Fitting a nanobody to the mixed surface of YwnH

A binder for this site on YwnH, a putative bacterial phosphinothricin acetyltransferase, has to meet two kinds of chemistry at once. Exposed β-strands present aromatic and aliphatic side chains that favor a nonpolar cover, while among and around them lie charged and polar groups that are costly to bury without a partner. All structures and outcomes described here come from computation, not from experiment.

The target sequence: MTADTEPVSVEDRRQWFLNHSEKRPLYVKTDEDGNIYGWLSFETFYGRPAYNGTVEMSIYLNQDYRGKGLGSLFLQEAIDLAPSLGIRTLLAFIFGHNEASIRLFKKHGFETWGHLPRIAEMDGSRYDLDILGKEL

The starting nanobody, of 118 residues: EVQLVESGGGLVQPGGSLRLSCTASGMSSSILLMGWYRQAPGNQRELAATIFYNGATLYADSVKGRFTISRDKNTVYLQMNSLKPEDTAVYYCHLILGDSTIYGENYWGQGTQVTVSS

Here is the predicted structure of the unmutated complex.
Amino acid sequence: MTADTEPVSVEDRRQWFLNHSEKRPLYVKTDEDGNIYGWLSFETFYGRPAYNGTVEMSIYLNQDYRGKGLGSLFLQEAIDLAPSLGIRTLLAFIFGHNEASIRLFKKHGFETWGHLPRIAEMDGSRYDLDILGKEL
Amino acid sequence: EVQLVESGGGLVQPGGSLRLSCTASGMSSSILLMGWYRQAPGNQRELAATIFYNGATLYADSVKGRFTISRDKNTVYLQMNSLKPEDTAVYYCHLILGDSTIYGENYWGQGTQVTVSS
């Protein structure tokens, strides 16, 4: 019996797990026609053994699916899954101006643990990064 | 303005190969994935292959083992080997941009025709 399991549901097994590590999966969501409308992912944080219980998590939802509560649903799904992957701490890296995402994560028990000014650069502009954290 | 420039389509005999490419430019946020969808006349568009920001790939069952997706910075490639008449379709480059937020934006290329025929 292995300690490493994919989510029990395993529907669309290949589409649900696209990571090189069973402990750091990427779960892809598709509609009835096979179009990707979202995903949730867990990424290694910092890469040192002391942080093995800590991951960066992300959720993505296609903009055409907004207003249906799916962002909240995906975030809760990631929170619920994380302990079975050996995760004790979730981190989310969110641009400081993204008020909607910050509010959503705080609604689910995340808190601002860090603020990194101007460390992201895209298309000639600099952006602040907030680090939101949740202990499980 | 986001632009997707596709190339590499054409006419090929069964068993042949083609390589598609698509270069993205004009982006104001991070590439979360790039990929290829295809649509044959009278059919719905379907996923052929996708490569995610972290290098993970996803293939339709119908193309596994024959198609290989790869990415170099802002350009995605689809190597298509052992082509069959059933692969005949317009192939559309697909791009999702985002900034680690919940929502991202989809962009589609104009399409390039692939025809597999004797």

Numbering runs sequentially along each chain, without an antibody scheme. At the outset, the binder's CDR1 and CDR2 gather around target Trp39 and reach Leu26, Val28 and Glu43, while CDR3 lies against target residues 59 to 62. Each mutant is compared with the parent sequence, meaning the best design up to that point.

With Ser29→Gly + Glu105→Thr, the modelled interaction gets stronger. In CDR1, Ser29 only grazes target Met122, whereas Gly29 makes a backbone hydrogen bond to target Asp123. Position 105, in CDR3, stays at the fringe of target Gln63. The pose shifts, and the binder gains hydrogen bonds to target Asp123 and Asn98 while losing one to Asn62. Glycine may let the loop approach more closely, though the two effects cannot be separated. This mutant becomes the parent sequence.

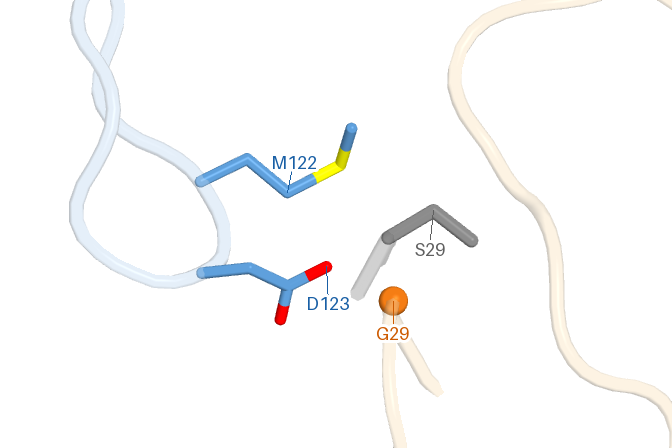
Ser29→Gly near target Met122 and Asp123, with the old side chain gray, the new one orange and target residues blue. In every panel, a dashed line is a polar contact in that particular model; the discussion ignores those that don't recur across predictions.

Phe52→Tyr + Leu58→Val, both in CDR2, comes out far behind in the prediction. In the parent, Phe52 rests on target Leu26, Val28 and Trp39, and Leu58 also covers Val28. The mutant finds no reliable binding mode. A hydroxyl forced into this nonpolar patch is a plausible cause, as is the shorter reach of valine.

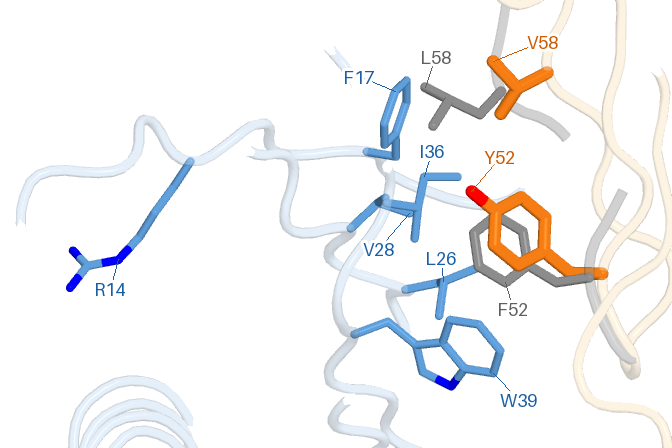
Phe52→Tyr + Leu58→Val with target Leu26, Val28, Ile36 and Trp39.

Gly29→Phe + Thr101→Ile + Thr105→Arg weakens the modelled interaction. Phe29 trades the backbone bond to target Asp123 for packing on Glu121 and Met122. In CDR3, Arg105 forms a salt bridge with that aspartate, and Ile101 makes only glancing contact. The pose moves, and binder Asn54 loses its hydrogen bond to target Glu43, so the new contacts seem to come at the expense of established ones.

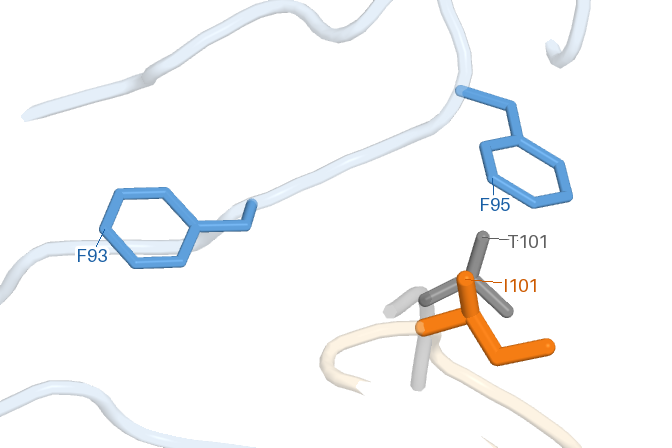
Thr101→Ile near target Phe93 and Phe95, with the old binder laid onto the new pose.

The single CDR3 swap Asp99→His falls behind in the prediction. Histidine leans on target Met122, which aspartate scarcely reaches, but the hydrogen bonds from binder Gly29 to target Asp123 and from binder Asn54 to target Glu43 disappear. The ring probably nudges the binder away from these polar partners.

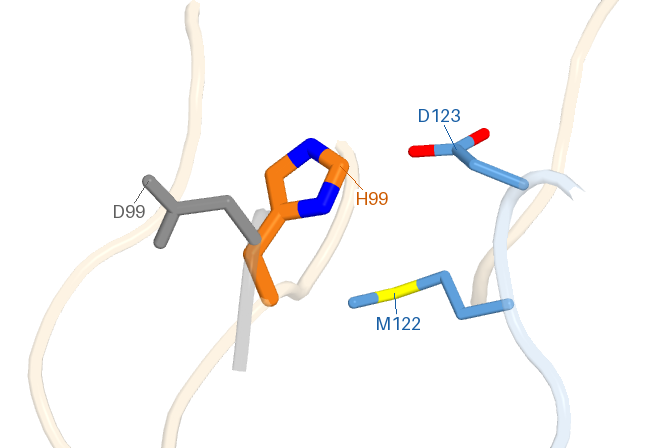
Asp99→His beside target Met122 and Asp123.

For Ser28→Asn + Tyr103→Trp, the modelled interaction is weaker. In CDR3, Tyr103 lies against target Leu61, Gln63 and Arg66, and tryptophan extends this footprint to Asn62 and Tyr65. In CDR1, however, Asn28 fails to keep the serine's hydrogen bond to target Asp123, and the bond from Gly29 goes too. Releasing that aspartate may outweigh the broader ring.

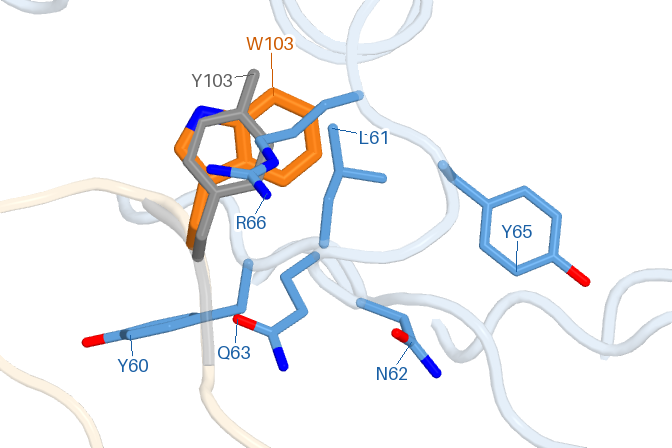
Tyr103→Trp among target Leu61, Asn62, Gln63, Tyr65 and Arg66.

Ser100→Gly comes out ahead in the prediction. This CDR3 residue keeps its backbone hydrogen bond to target Asn98 and gives up its packing on target Phe95. The contacts do not explain the gain, although glycine may allow a more relaxed turn. The swap joins the parent sequence.

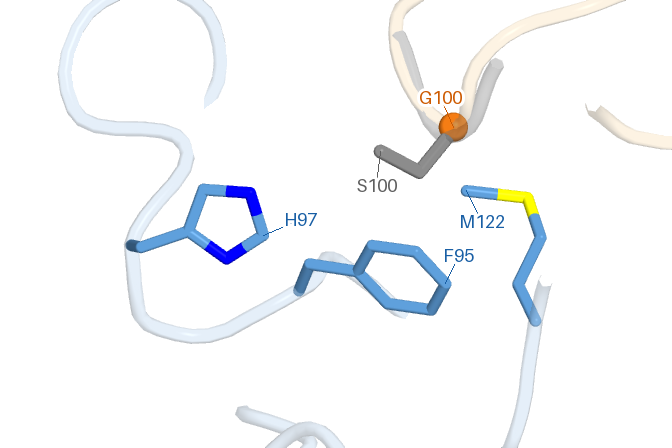
Ser100→Gly near target Phe95, His97 and Met122.

With Ala56→Lys + Thr101→Ala + Tyr103→Leu, the modelled interaction gets much weaker. Lys56, in CDR2, turns a marginal contact with target Leu26 into real packing, and adds a salt bridge to target Glu22 and a hydrogen bond to the Arg24 backbone. Ala101 still meets target Asn98, but Leu103 loses target Gln63. Suspicion falls on the two smaller CDR3 side chains.

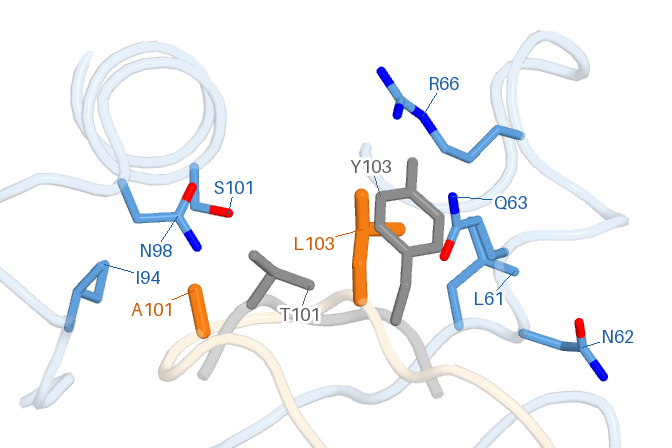
Tyr103→Leu + Thr101→Ala with target Leu61, Gln63, Arg66 and Asn98.

Ser30→Leu + Leu33→Ala + Ala56→Lys strengthens the modelled interaction. In CDR1, Leu30 gives target Met122 a nonpolar partner that serine hardly provides, and Ala33 still touches target Trp39. Lys56 again lays its chain on target Leu26 and bonds to the Arg24 backbone, so it is acceptable in this company. Credit cannot be divided, and all three swaps are carried forward.

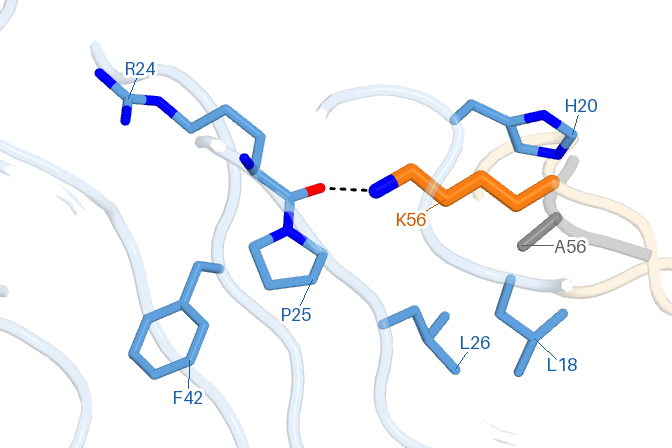
Ala56→Lys near target Arg24, Pro25 and Leu26.

Phe52→Tyr + Asp99→Thr + Tyr103→Lys lands far behind in the prediction. No dependable complex emerges, so there are no new contacts to read. Asp99 is peripheral in the parent, but the other two swaps disturb well-seated rings, again putting a hydroxyl by the nonpolar patch around target Trp39 and bringing a positive charge toward target Arg66.

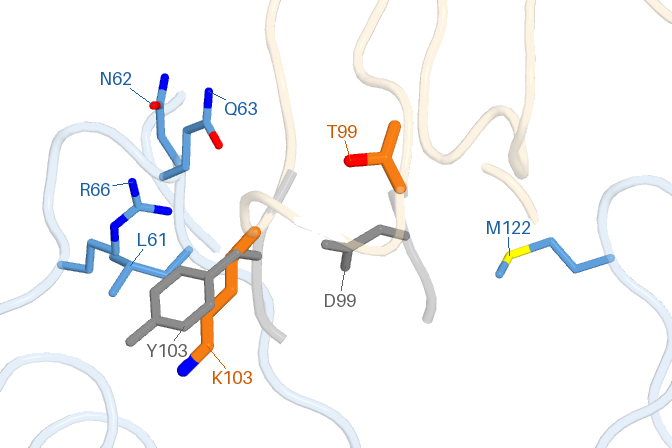
Tyr103→Lys + Asp99→Thr near target Leu61, Arg66 and Met122, with the mutant laid onto the parent's pose.

The CDR3 pair Tyr103→Lys + Gly104→Ile gives a weaker modelled interaction. Ile104 keeps the glycine's backbone hydrogen bonds to target Leu61 and Gln63 and adds packing on Trp39 and Tyr60, although other binder residues lose contact with those rings. Lys103 leaves target Leu61 and sits close to Arg66, making charge repulsion a likely contributor.

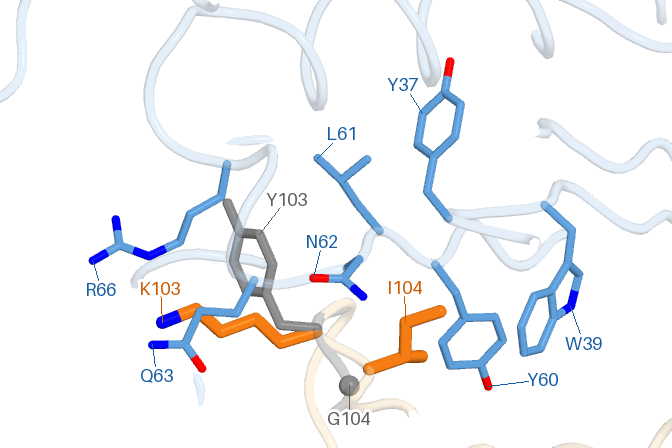
Gly104→Ile + Tyr103→Lys with target Trp39, Tyr60, Leu61 and Arg66.

Ala33→Phe + Thr101→Arg puts the binder far behind in the prediction. The parent has compact side chains here, Ala33 against target Trp39 and Thr101 against target Asn98, and the mutant yields no trustworthy pose. Crowding at either place could be responsible, though position 33 does accommodate leucine in earlier designs.

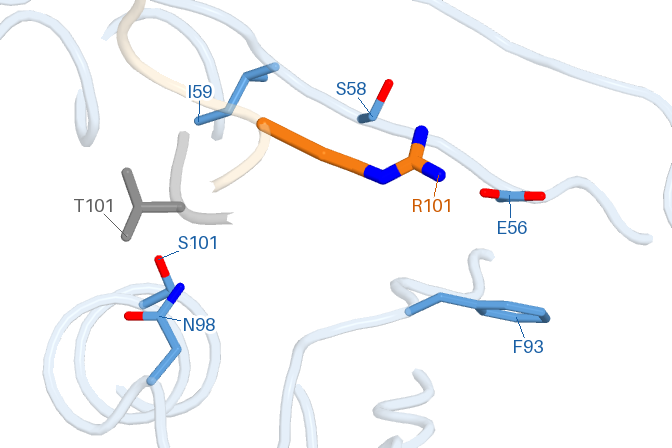
Thr101→Arg near target Glu56, Ile59, Phe93 and Asn98, with the mutant laid onto the parent's pose.

After Tyr53→Phe + Leu58→Phe + Tyr103→Arg, the modelled interaction is weaker. In CDR2, Phe53 preserves the ring's packing but lacks the hydroxyl that bonds to target Ser41 and Glu43. Phe58 covers target Val28 and reaches Thr30, while Arg103 only brushes the surface where tyrosine sits firmly. The losses at 53 and 103 are the likelier causes.

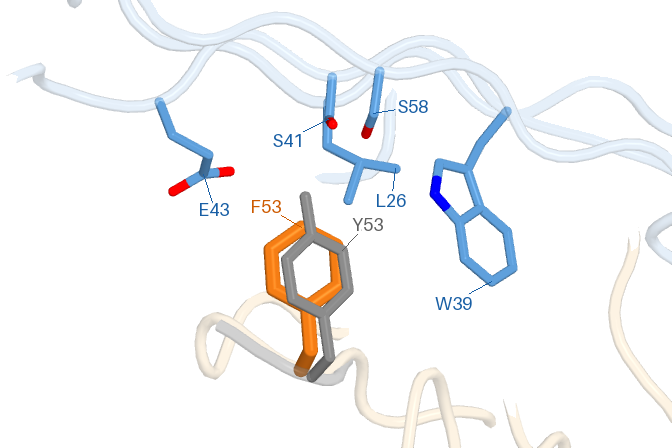
Tyr53→Phe beside target Trp39, Ser41 and Glu43.

Gly100→Ser + Thr101→Ala comes out behind in the prediction. Ser100 packs on target Phe95 and bonds to its backbone, in place of the glycine's bond to target Asn98, and Ala101 largely withdraws from Asn98 too. The result agrees with the earlier preference for glycine, though the alanine may share the cost.

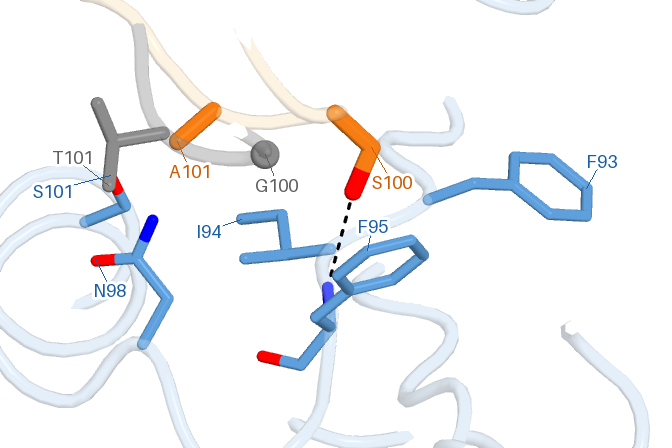
Gly100→Ser + Thr101→Ala near target Phe95, Asn98 and Ser101.

The modelled interaction weakens with Gly29→Leu + Ile102→Leu. Leu29 loses the backbone bond to target Asp123 and finds no lasting replacement. In CDR3, Leu102 retains the isoleucine's packing on target Ile59 and backbone bond to Leu61, and adds contact with target Leu104 and a backbone bond to Ile59. Its neighbor Gly100, however, lets go of target Asn98. Either lost bond could matter.

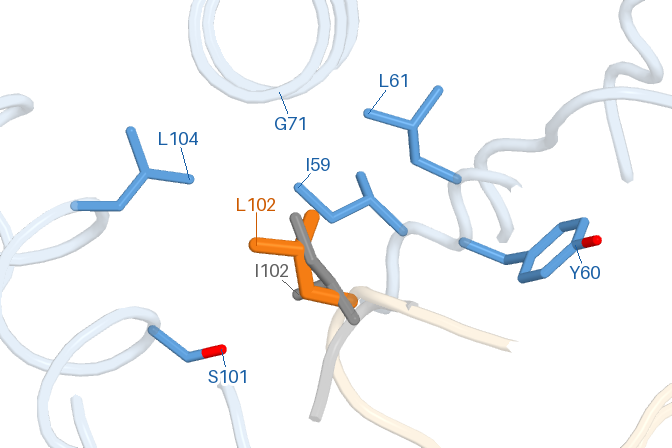
Ile102→Leu among target Ile59, Leu61 and Leu104.

Leu30→Met + Asn54→Arg + Ile102→Lys trails far behind in the prediction. Met30 still covers target Met122. In CDR2, Arg54 exchanges a hydrogen bond to target Glu43 for a salt bridge with target Glu56, and binder Lys56 pairs with Glu43 as binder Tyr53 loses it. Lys102 leaves target Ile59 and brings a charge into aliphatic surroundings. The new salt bridges apparently cannot offset these disruptions.

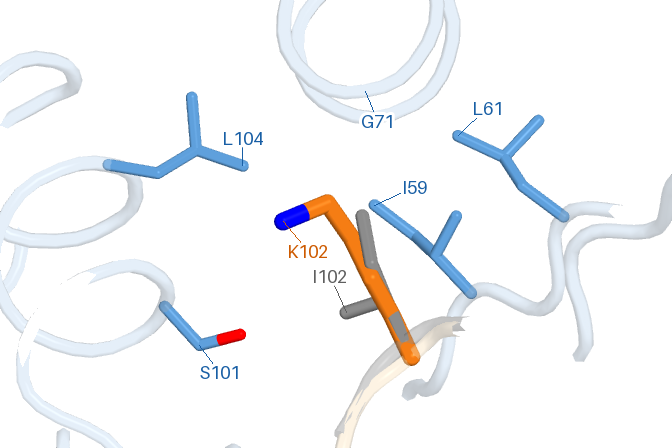
Ile102→Lys among target Ile59, Leu61 and Leu104.

With Gly29→Asp + Ile102→Leu + Gly104→Asn, the modelled interaction becomes much weaker. Asp29 loses hold of target Asp123, whose charge it may repel. Leu102 bonds to the backbone of target Ile59 instead of Leu61, and Asn104 loses the backbone bonds to target Leu61 and Gln63. This loosening of the main-chain pairing may explain the size of the setback.

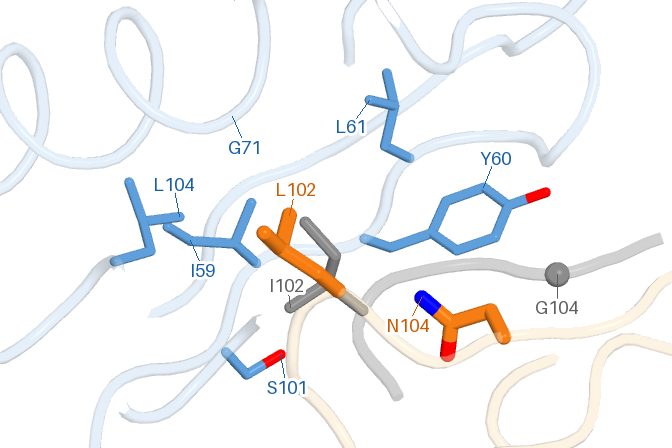
Ile102→Leu + Gly104→Asn along target Ile59, Tyr60 and Leu61.

Leu58→Phe + Gly104→Thr + Asn106→Gly moves ahead in the prediction. Phe58 stays on target Val28, and CDR3 position 106 remains peripheral. Thr104 keeps both backbone bonds and adds packing on target Trp39 and Tyr60, displacing other binder contacts with those rings. Isoleucine behaves similarly there, so its mutant may have suffered mainly from the accompanying Lys103. No swap is tested alone, and all three enter the parent sequence.

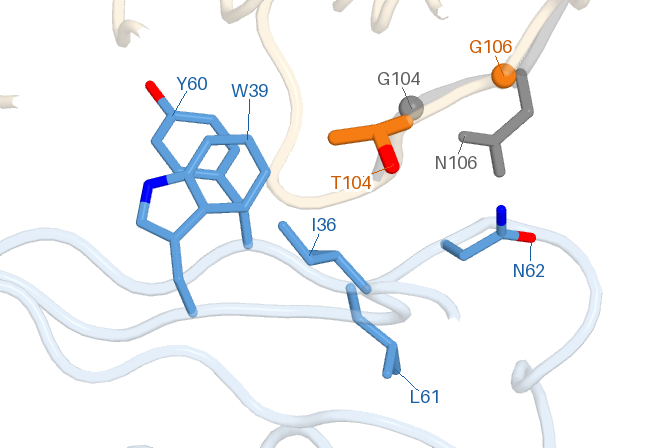
Gly104→Thr + Asn106→Gly with target Trp39, Tyr60, Leu61 and Asn62.

Phe52→Lys + Tyr53→Phe comes out far behind in the prediction. The model cannot place this mutant with any confidence. Lysine offers a charge where phenylalanine covers target Leu26, Val28 and Trp39, and Phe53 cannot hydrogen-bond to target Glu43, so CDR2 probably loses both kinds of grip.

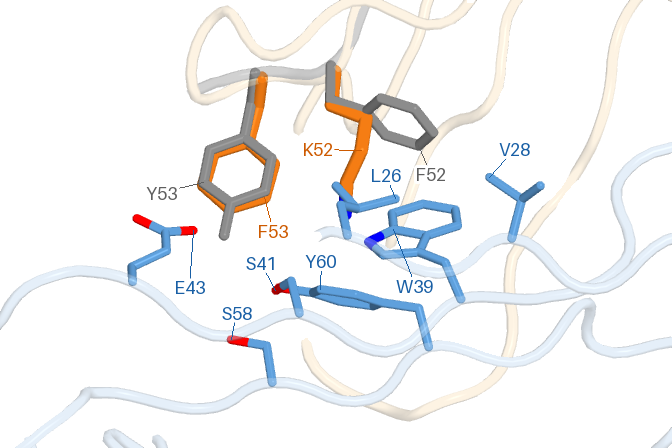
Phe52→Lys + Tyr53→Phe near target Leu26, Val28, Trp39 and Glu43, with the mutant laid onto the parent's pose.

The best design is therefore the parent sequence formed by Leu58→Phe + Gly104→Thr + Asn106→Gly, which also carries Gly29, Leu30, Ala33, Lys56, Gly100 and Thr105. Its modelled interaction is much stronger than that of the starting nanobody, and its interface is predicted with confidence.

Its sequence: EVQLVESGGGLVQPGGSLRLSCTASGMSGLILAMGWYRQAPGNQRELAATIFYNGKTFYADSVKGRFTISRDKNTVYLQMNSLKPEDTAVYYCHLILGDGTIYTTGYWGQGTQVTVSS

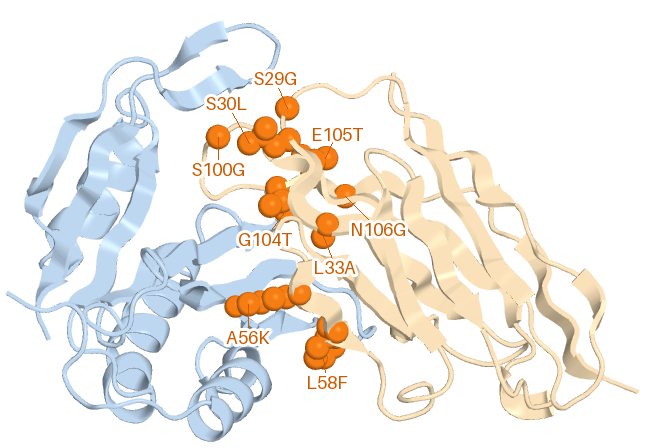
The whole final complex, with the target pale blue, the binder pale orange and side chains that differ from the start as orange spheres.

The predictions favor a nonpolar cover over target Leu26, Val28, Ile36, Trp39 and Tyr60, centered on binder Phe52 and supported by Leu32, Leu47, Thr50, Phe58 and Ile96. Beside it, they favor neutral hydrogen-bond donors, Tyr53 and Asn54, for target Glu43. In CDR3 they favor backbone pairing with target Leu61 and Gln63, with Ile102 on target Ile59, Tyr103 against target Arg66 and a compact, branched Thr104 on the aromatic rings. At the margins, they favor glycine at binder positions 29 and 100, bonding through the backbone to target Asp123 and Asn98, with Leu30 on target Met122 and Lys56 reaching the target Arg24 backbone.

The predictions disfavor mutants with a hydroxyl or charge at binder position 52, a positive charge at 102 or 103, a bulky or acidic residue at 29, or no hydroxyl at 53, although each of these is seen only alongside other swaps. Added bulk and new salt bridges tend not to pay in these models when existing hydrogen bonds are lost with them.